Side-chain chemistry of an antibody Fv directed at holo-[acyl-carrier-protein] synthase

A surface that mixes charged and nonpolar groups poses a double problem: a binder must cover the nonpolar parts while compensating any polar group that it strips of water. The site considered here, on holo-[acyl-carrier-protein] synthase from Eubacteriales, was of this kind, with basic, acidic and aromatic side chains spread over helices and loops. None of the antibodies was made or assayed, so all structures and outcomes are computed predictions.

Target sequence: MILGIGVDSIEISRVVKAMEKEYFVHRIFTEKERAEMEHAKRRGASDFAGKEAVVKAFGTGFAGIDACEVEILRRESGAPYVTLYGAARKKAEEMGITDWKISITNTKEVATAFVIAVADDVKE

Starting Fv: VH: QVQLVQSGAEVKKPGASVKVSCKAFGYTFTKHNIHWVRQAPGQGLEWVGWINPKSGETRYAQKFQGRVTMTRDTSISTAYMELSRLRSDDTAVYYCARLVGTLNAFMDSWGQGTMVTVSS VL: DIQMTQSPSSVSASVGDRVTIACQASDYILKYLNWYQQRPGKAPQLLIYAASQLYSGVPSRFSGSGSGTDFTLTINSLQPEDFATYYCQQTFTIPLTFGGGTKLEIK

This is the structural model for those sequences.
């Protein structure tokens, strides 16, 4: 069952420029995300778009989530996946969200993330 | 209810220092950064810096670097801002504010303000 | 540093009027723009966050919009309590910068 949908598009150059400031990087990205983007700063823009899309899927009024509580990493295949921590995880549990589907695409200039918040199918 | 309560007004001479306190109520003090913002009489709002109450990490606006020190005491849920080598253009109301979130961050709770007057 | 420019610096209006206040960032700040109201002698109070999100308890006559670097606050059907100074603030990067303010005066 689909419980929420989020989409975000972001200008890659703006996020890459913001990432020149250590404060921004440590405010927004987890240690694992920072490790994945060490040699791929444009990935930071994609992950940021992913975080925004997840927050949008929660709906309006959910302003107590830290960016680091929404972690966007890549599987070995390159596919993105979402892991939630802290207040973000608690919100997802309250809404009955059990999984996230995420897709990220980039042009030269824009990163777009699309997420679907999913509940497990009813057993039987 | 979230509340930030600041120390009282201060009158100082040029060259002195001032230390303003900001005590937090109604939430877990270590969960949100405390920002300091000042407002000179009849003027707009100017960001001074922030402190992470959990780690003690600080960041200051360049204009205040070397003159401002932000600290906290987690045992009494209190943040402090100390400004040294005061001059007349430091006369302002100094606010503490709680920043909530990082993606959709906002200052939802402000202290009542502390007037600091610097005059010879 | 990202500079925030508000216009106008002051505006006179009557109860019931619609007022629009503009805020422009010197660089792209995504949607990370807040609006605050400050009454004389009081601390600022949050109205709008993330460009368009109404904070809890704020009357629906307040609305925000914006794209890229250009943002607006609109107050529909002004009430007597709305005569105050309004500030925009970017939270995209430090230093967190505020607009110069817009003083909304009666008549």
């Amino acid at each position: 069952m689909i419980l929420g949908i989020g989409v975000d598009s972001i200008e890659i150059s703006r996020v890459v420029k913001a990432m020149e400031k250590e404060y921004f990087v440590h405010r927004i990205f987890t240690e694992k995300e920072r490790a994945e983007m060490e040699h791929a700063k444009r990935r930071g823009a994609s992950d940021f778009a992913g975080k925004e899309a997840v927050v949008k899927a929660f709906g309006t009024g959910f302003a107590g989530i830290d960016a680091c509580e929404v972690e966007i990493l890549r599987r070995e295949s390159g596919a993105p996946y979402v892991t939630l921590y802290g207040a973000a995880r608690k919100k997802a549990e309250e809404m009955g969200i059990t999984d996230w589907k995420i897709s990220i695409t980039n042009t030269k200039e824009v990163a777009t993330a699309f997420v679907i918040a999913v509940a497990d199918d009813v057993k039987e | 209810q979230v509340q930030l309560v600041q120390s009282g007004a201060e009158v100082k001479k040029p060259g002195a220092s001032v230390k303003v306190s900001c005590k937090a109520f109604g939430y877990t003090f270590t969960k949100h950064n405390i920002h300091w913002v000042r407002q000179a009489p009849g003027q707009g709002l100017e960001w001074v810096g922030w402190i992470n109450p959990k780690s003690g990490e600080t960041r200051y606006a360049q204009k205040f670097q070397g003159r401002v020190t932000m600290t906290r005491d987690t045992s009494i849920s209190t943040a402090y801002m100390e400004l040294s080598r005061l001059r007349s253009d430091d006369t302002a109301v100094y606010y503490c504010a709680r920043l909530v979130g990082t993606l959709n961050a906002f200052m939802d709770s402000w202290g009542q303000g502390t007037m600091v007057t610097v005059s010879s | 540093d990202i500079q925030m420019t508000q216009s106008p610096s002051s505006v006179s209006a009557s109860v019931g009027d619609r007022v629009t206040i503009a805020c422009q960032a010197s660089d792209y700040i995504l949607k990370y723009l807040n609006w605050y109201q400050q009454r004389p002698g009081k601390a600022p109070q949050l109205l709008i966050y993330a460009a368009s999100q109404l904070y809890s308890g704020v009357p629906s006559r307040f609305s925000g919009s914006g794209s890229g670097t250009d943002f607006t606050l609109t107050i529909n059907s002004l009430q007597p309590e709305d005569f105050a100074t309004y500030y925009c603030q970017q939270t995209f990067t430090i230093p967190l910068t505020f607009g110069g303010g817009t003083k909304l005066e009666i008549k």

Antibody residues are marked heavy or light, and all others belong to the target; numbering runs sequentially along each chain. Each mutant was compared with the template, meaning the best design up to that point.

(1) With light D27A and light T91L together, the modelled interface deteriorated. In the template, light D27 in CDR-L1 formed a salt bridge with K17, and the backbone of light T91 in CDR-L3 hydrogen-bonded to R27. The mutant could not be placed reliably on the target. Loss of the charge pair was a plausible cause, but the two changes could not be separated.

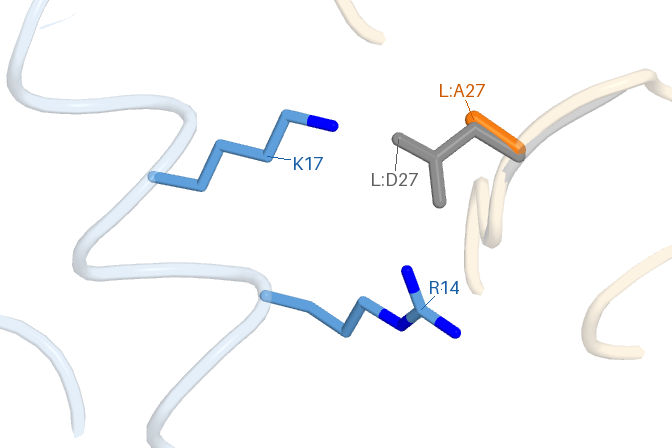
Light D27A near target R14 and K17, overlaid on the template's pose, with the old side chain gray, the new one orange and target residues blue. In every panel, a dashed line is a polar contact in that particular model; the description keeps to bonds found in a majority of the models.

(2) Heavy F106D was paired with light D27Q, and the modelled interface deteriorated. Heavy F106 in CDR-H3 had rested against A63, so the pair put a charge at a nonpolar contact while neutralizing the partner of K17. Either might have been harmful, and no dependable binding geometry emerged to distinguish them.

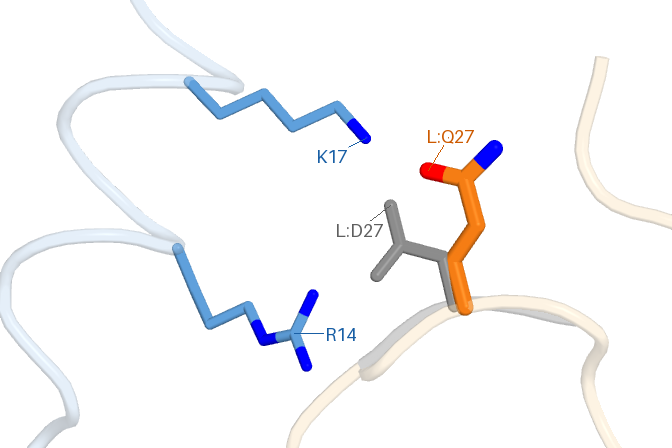
Light D27Q beside target R14 and K17, superimposed on the template's pose.

(3) Combining heavy T102Y with light F92P caused the modelled interface to deteriorate. Heavy T102 in CDR-H3 had hydrogen-bonded to R27 and the backbone of A67, while light F92 in CDR-L3 covered A18 and F24. Tyrosine may have been too bulky, and proline both removed an aromatic ring and constrained the loop. The mutant's placement was uncertain, and neither change could be singled out.

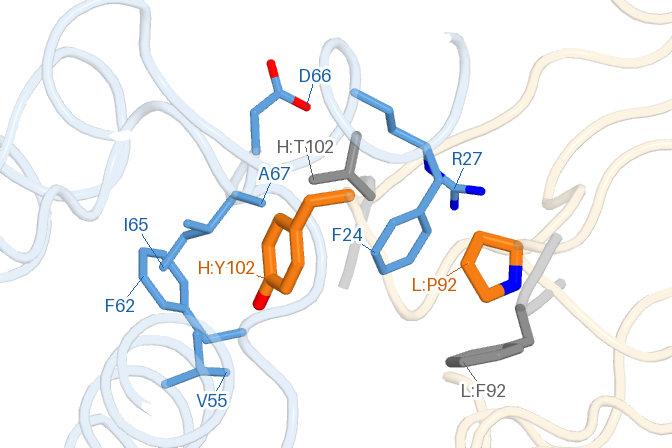
Heavy T102Y and light F92P on the template's pose, with target residues including F24, R27, I65 and A67.

(4) When light D27Q was made alone, the modelled interface deteriorated. Glutamine is polar but uncharged and could not preserve the salt bridge to K17. As with every mutant that had lost this aspartate, no trustworthy pose was found, suggesting that the starting design relied on its charge.

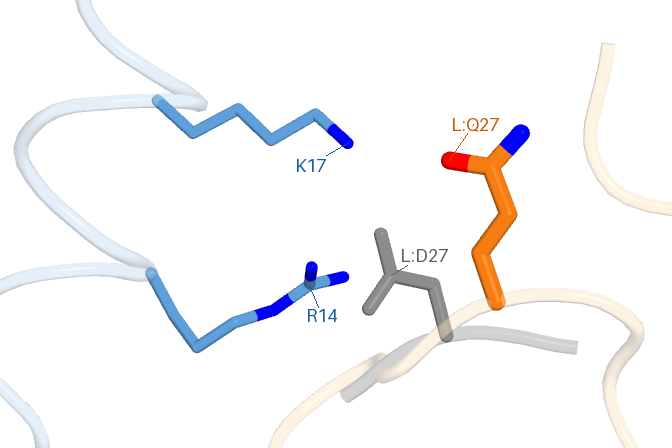
Light D27Q with target R14 and K17.

(5) Light I94F left the modelled interface essentially unchanged. The CDR-L3 isoleucine had lain against Y23, whereas phenylalanine only grazed R27. Elsewhere, heavy L103 gained a contact with V55, perhaps offsetting the loss. The starting design remained the template.

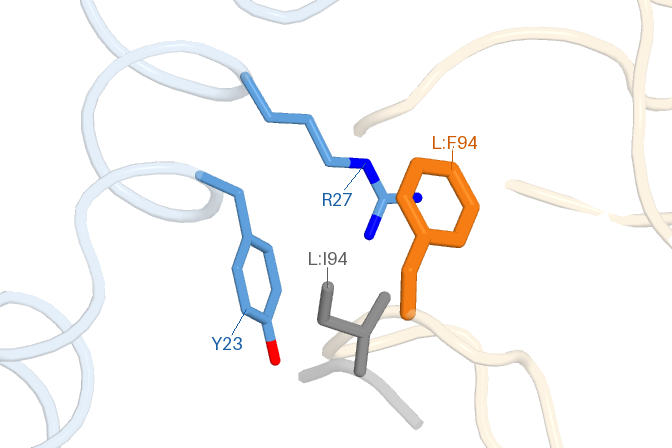
Light I94F with target Y23 and R27.

(6) Light T93D improved the modelled interface greatly. Threonine at this CDR-L3 position had scarcely reached K21 and Y23, but aspartate settled against K21 and formed a salt bridge, and the pose shifted. Giving the loop lysine an oppositely charged partner probably accounted for the gain. This mutant became the template.

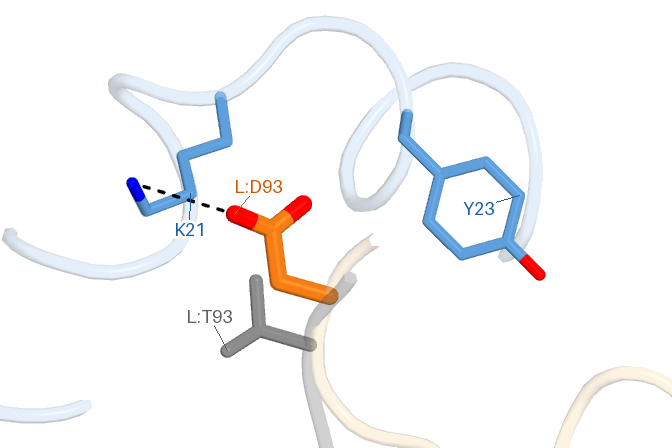
Light T93D with target K21 and Y23.

(7) After heavy T102L, the modelled interface deteriorated sharply. The threonine had lain against R27, bonding through its hydroxyl to the backbones of R27 and A67 and through its own backbone to R27 and I65. Leucine kept only the I65 bond and leaned on D66, while light Y32 lost its hydrogen bond to E52. A purely nonpolar side chain appeared ill suited to these backbone polar groups.

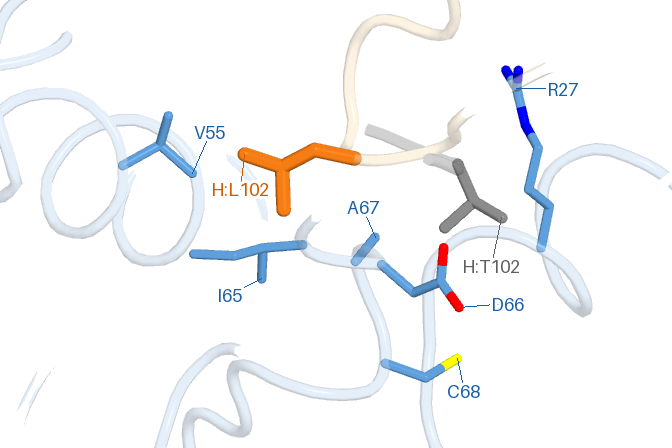
Heavy T102L among target R27, V55, I65, D66, A67 and C68.

(8) Heavy T102H made the modelled interface deteriorate severely. Histidine retained the packing on R27 and the bond from its own backbone to that residue, and added a hydrogen bond to D66, but the bonds to the backbones of R27, I65 and A67 disappeared. The pose moved, rearranging contacts on both chains. Polarity alone thus seemed insufficient, and the position apparently favored a small side chain with a well-placed hydroxyl.

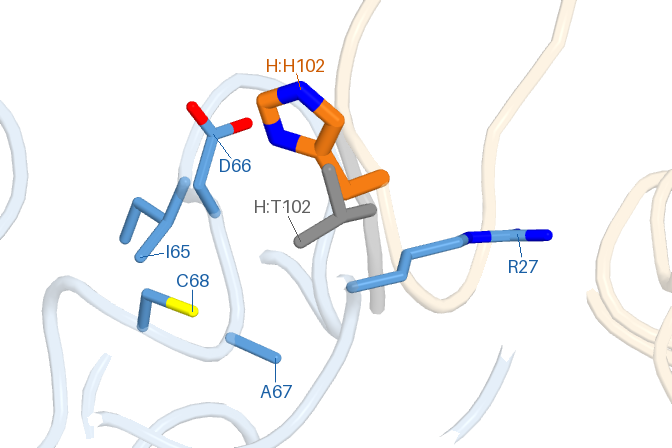
Heavy T102H among target R27, I65, D66, A67 and C68.

(9) On introducing light F92D, the modelled interface deteriorated markedly. Phenylalanine had covered the helical residues A18 and F24, with its backbone bonded to R27, whereas the mutant had no reliably defined pose. Although an acid had helped at the adjacent position, here it probably set a poorly solvated charge against a nonpolar patch.

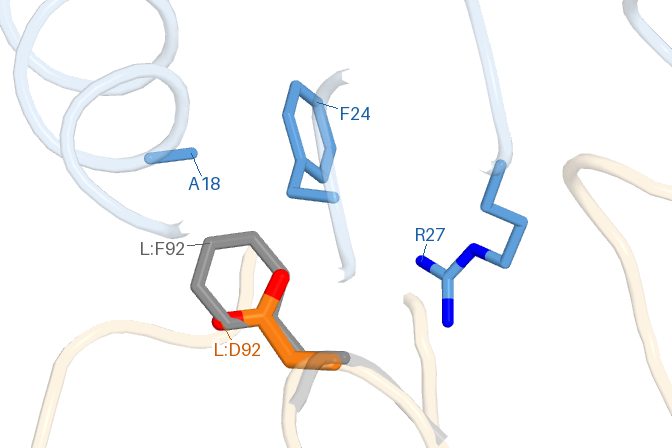
Light F92D overlaid on the template's pose, near target A18, F24 and R27.

(10) With heavy L103F, the modelled interface held about level. This CDR-H3 leucine already touched F48, K51, E52 and A67 and shared a backbone hydrogen bond with I65. Phenylalanine preserved all of these and extended the packing to I28, V55 and I65, while light K31 no longer lay near the like-charged K56. The contacts did not explain the lack of benefit, and leucine was retained.

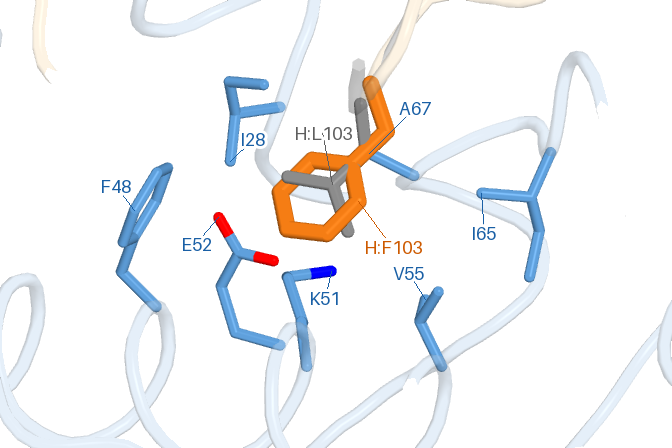
Heavy L103F surrounded by target I28, F48, K51, E52, V55, I65 and A67.

(11) Heavy A105P brought a large improvement in the modelled interface. Alanine had made no persistent target contact, whereas the proline ring lay against R27. As the pose shifted, heavy T102 reached D66 and light L30 exchanged I10 for R14 and F24. The unfavorable approach of light K31 to K56 vanished, as did the bond from light Y32 to E52. Proline may have helped both by packing and by stiffening CDR-H3, and it was carried forward.

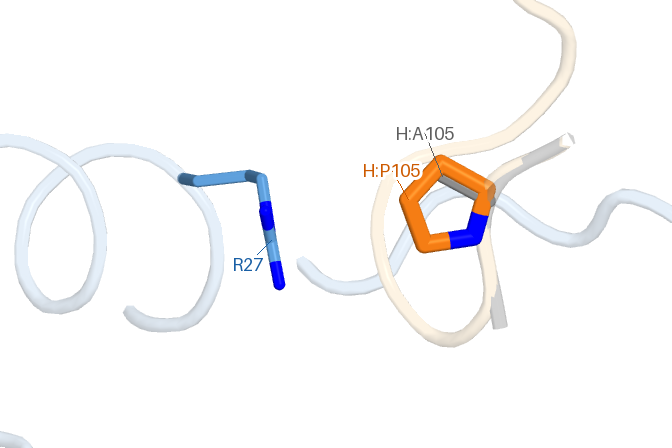
Heavy A105P beside target R27.

(12) Heavy F106S followed, and the modelled interface deteriorated greatly. The ring had lain across A63 and G64, but serine made no lasting contact. Alanine and glycine leave a loop's surface accessible, and a short polar side chain was presumably unable to cover it.

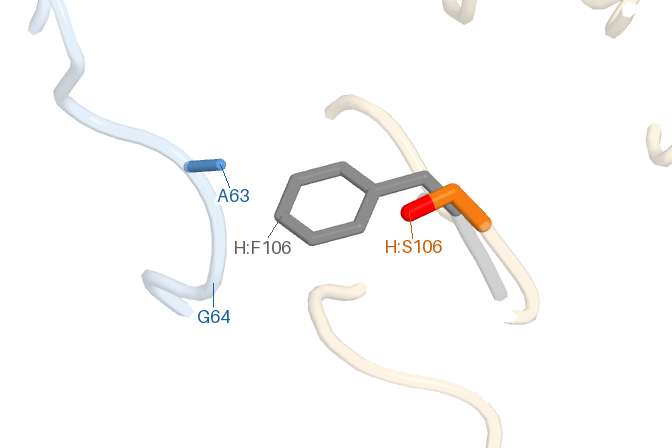
Heavy F106S with target A63 and G64.

(13) When heavy N104Y and heavy F106L were made together, the modelled interface improved. In CDR-H3, tyrosine kept the asparagine's hydrogen bond to E52 and added packing against E52 and F62, while leucine held A63 but gave up G64. F62 also gained contacts with heavy L103 and the framework residue light Y49, which bonded to its backbone. Heavy L103 lost K51 and E52, and light T91 lost its bond to R27. Better enclosure of F62 may have outweighed these losses, though neither change could be credited alone. Both entered the template.

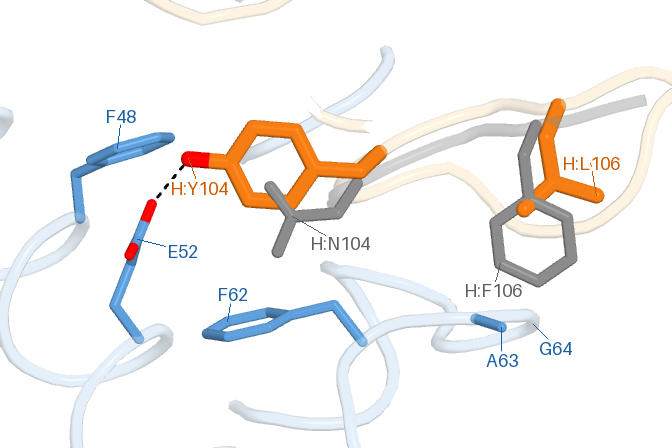
Heavy N104Y and heavy F106L with target F48, E52, F62, A63 and G64.

(14) With the charge reversal light D93K, the modelled interface deteriorated. The packing and salt bridge with K21 were lost, and lysine merely brushed Y23; a new contact between heavy V100 and G64 did not compensate. Aspartate had outperformed both threonine and lysine, supporting the inference that negative charge mattered here, and it was kept.

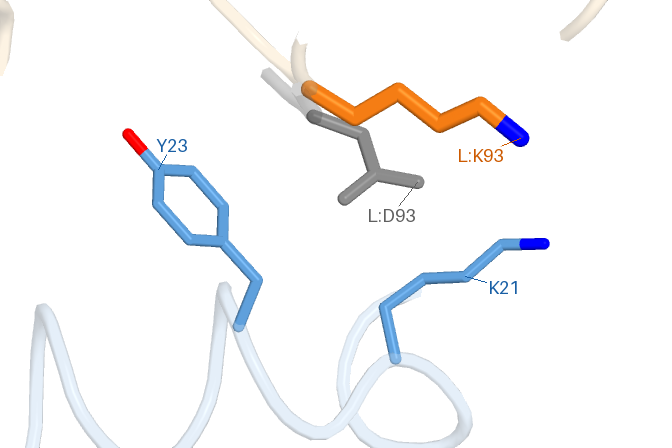
Light D93K with target K21 and Y23.

The best design of the series was mutant 13, carrying light T93D with heavy N104Y, heavy A105P and heavy F106L. Its interface was confidently predicted and ranked far above that of the start.

Final Fv: VH: QVQLVQSGAEVKKPGASVKVSCKAFGYTFTKHNIHWVRQAPGQGLEWVGWINPKSGETRYAQKFQGRVTMTRDTSISTAYMELSRLRSDDTAVYYCARLVGTLYPLMDSWGQGTMVTVSS VL: DIQMTQSPSSVSASVGDRVTIACQASDYILKYLNWYQQRPGKAPQLLIYAASQLYSGVPSRFSGSGSGTDFTLTINSLQPEDFATYYCQQTFDIPLTFGGGTKLEIK

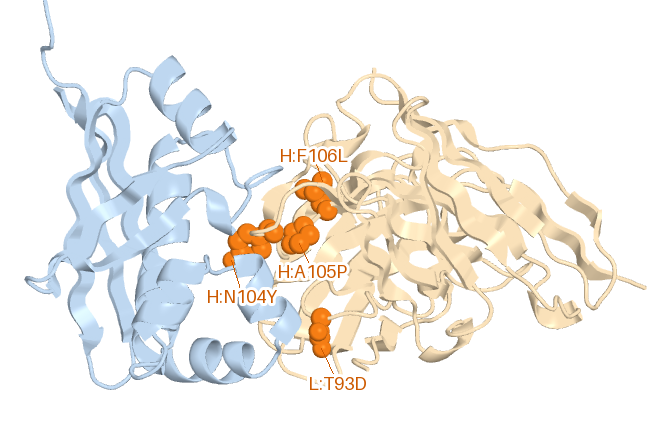
The final complex, with the target pale blue, the binder pale orange and side chains that differ from the start as orange spheres.

Overall, the predictions favored a CDR-H3 fitted closely to R27 and the stretch from F62 to A67. This called for the small hydroxyl side chain of heavy T102, a hydrophobic residue at heavy 103, where leucine and phenylalanine were comparable, and proline at heavy 105. Heavy Y104, bonded to E52 and covering F62, was favored in combination with heavy L106 against A63.

On the light chain, the predictions favored an aromatic ring at light 92 over A18 and F24, next to an acid at light 93 facing K21. Aspartate was also preferred at light 27 in the starting design, although its salt bridge to K17 was not among the final contacts. The changes to avoid, on this computed evidence, were larger residues at heavy 102, a small polar residue at heavy 106, an acid at light 92, and removal or reversal of the negative charges facing the target's lysines.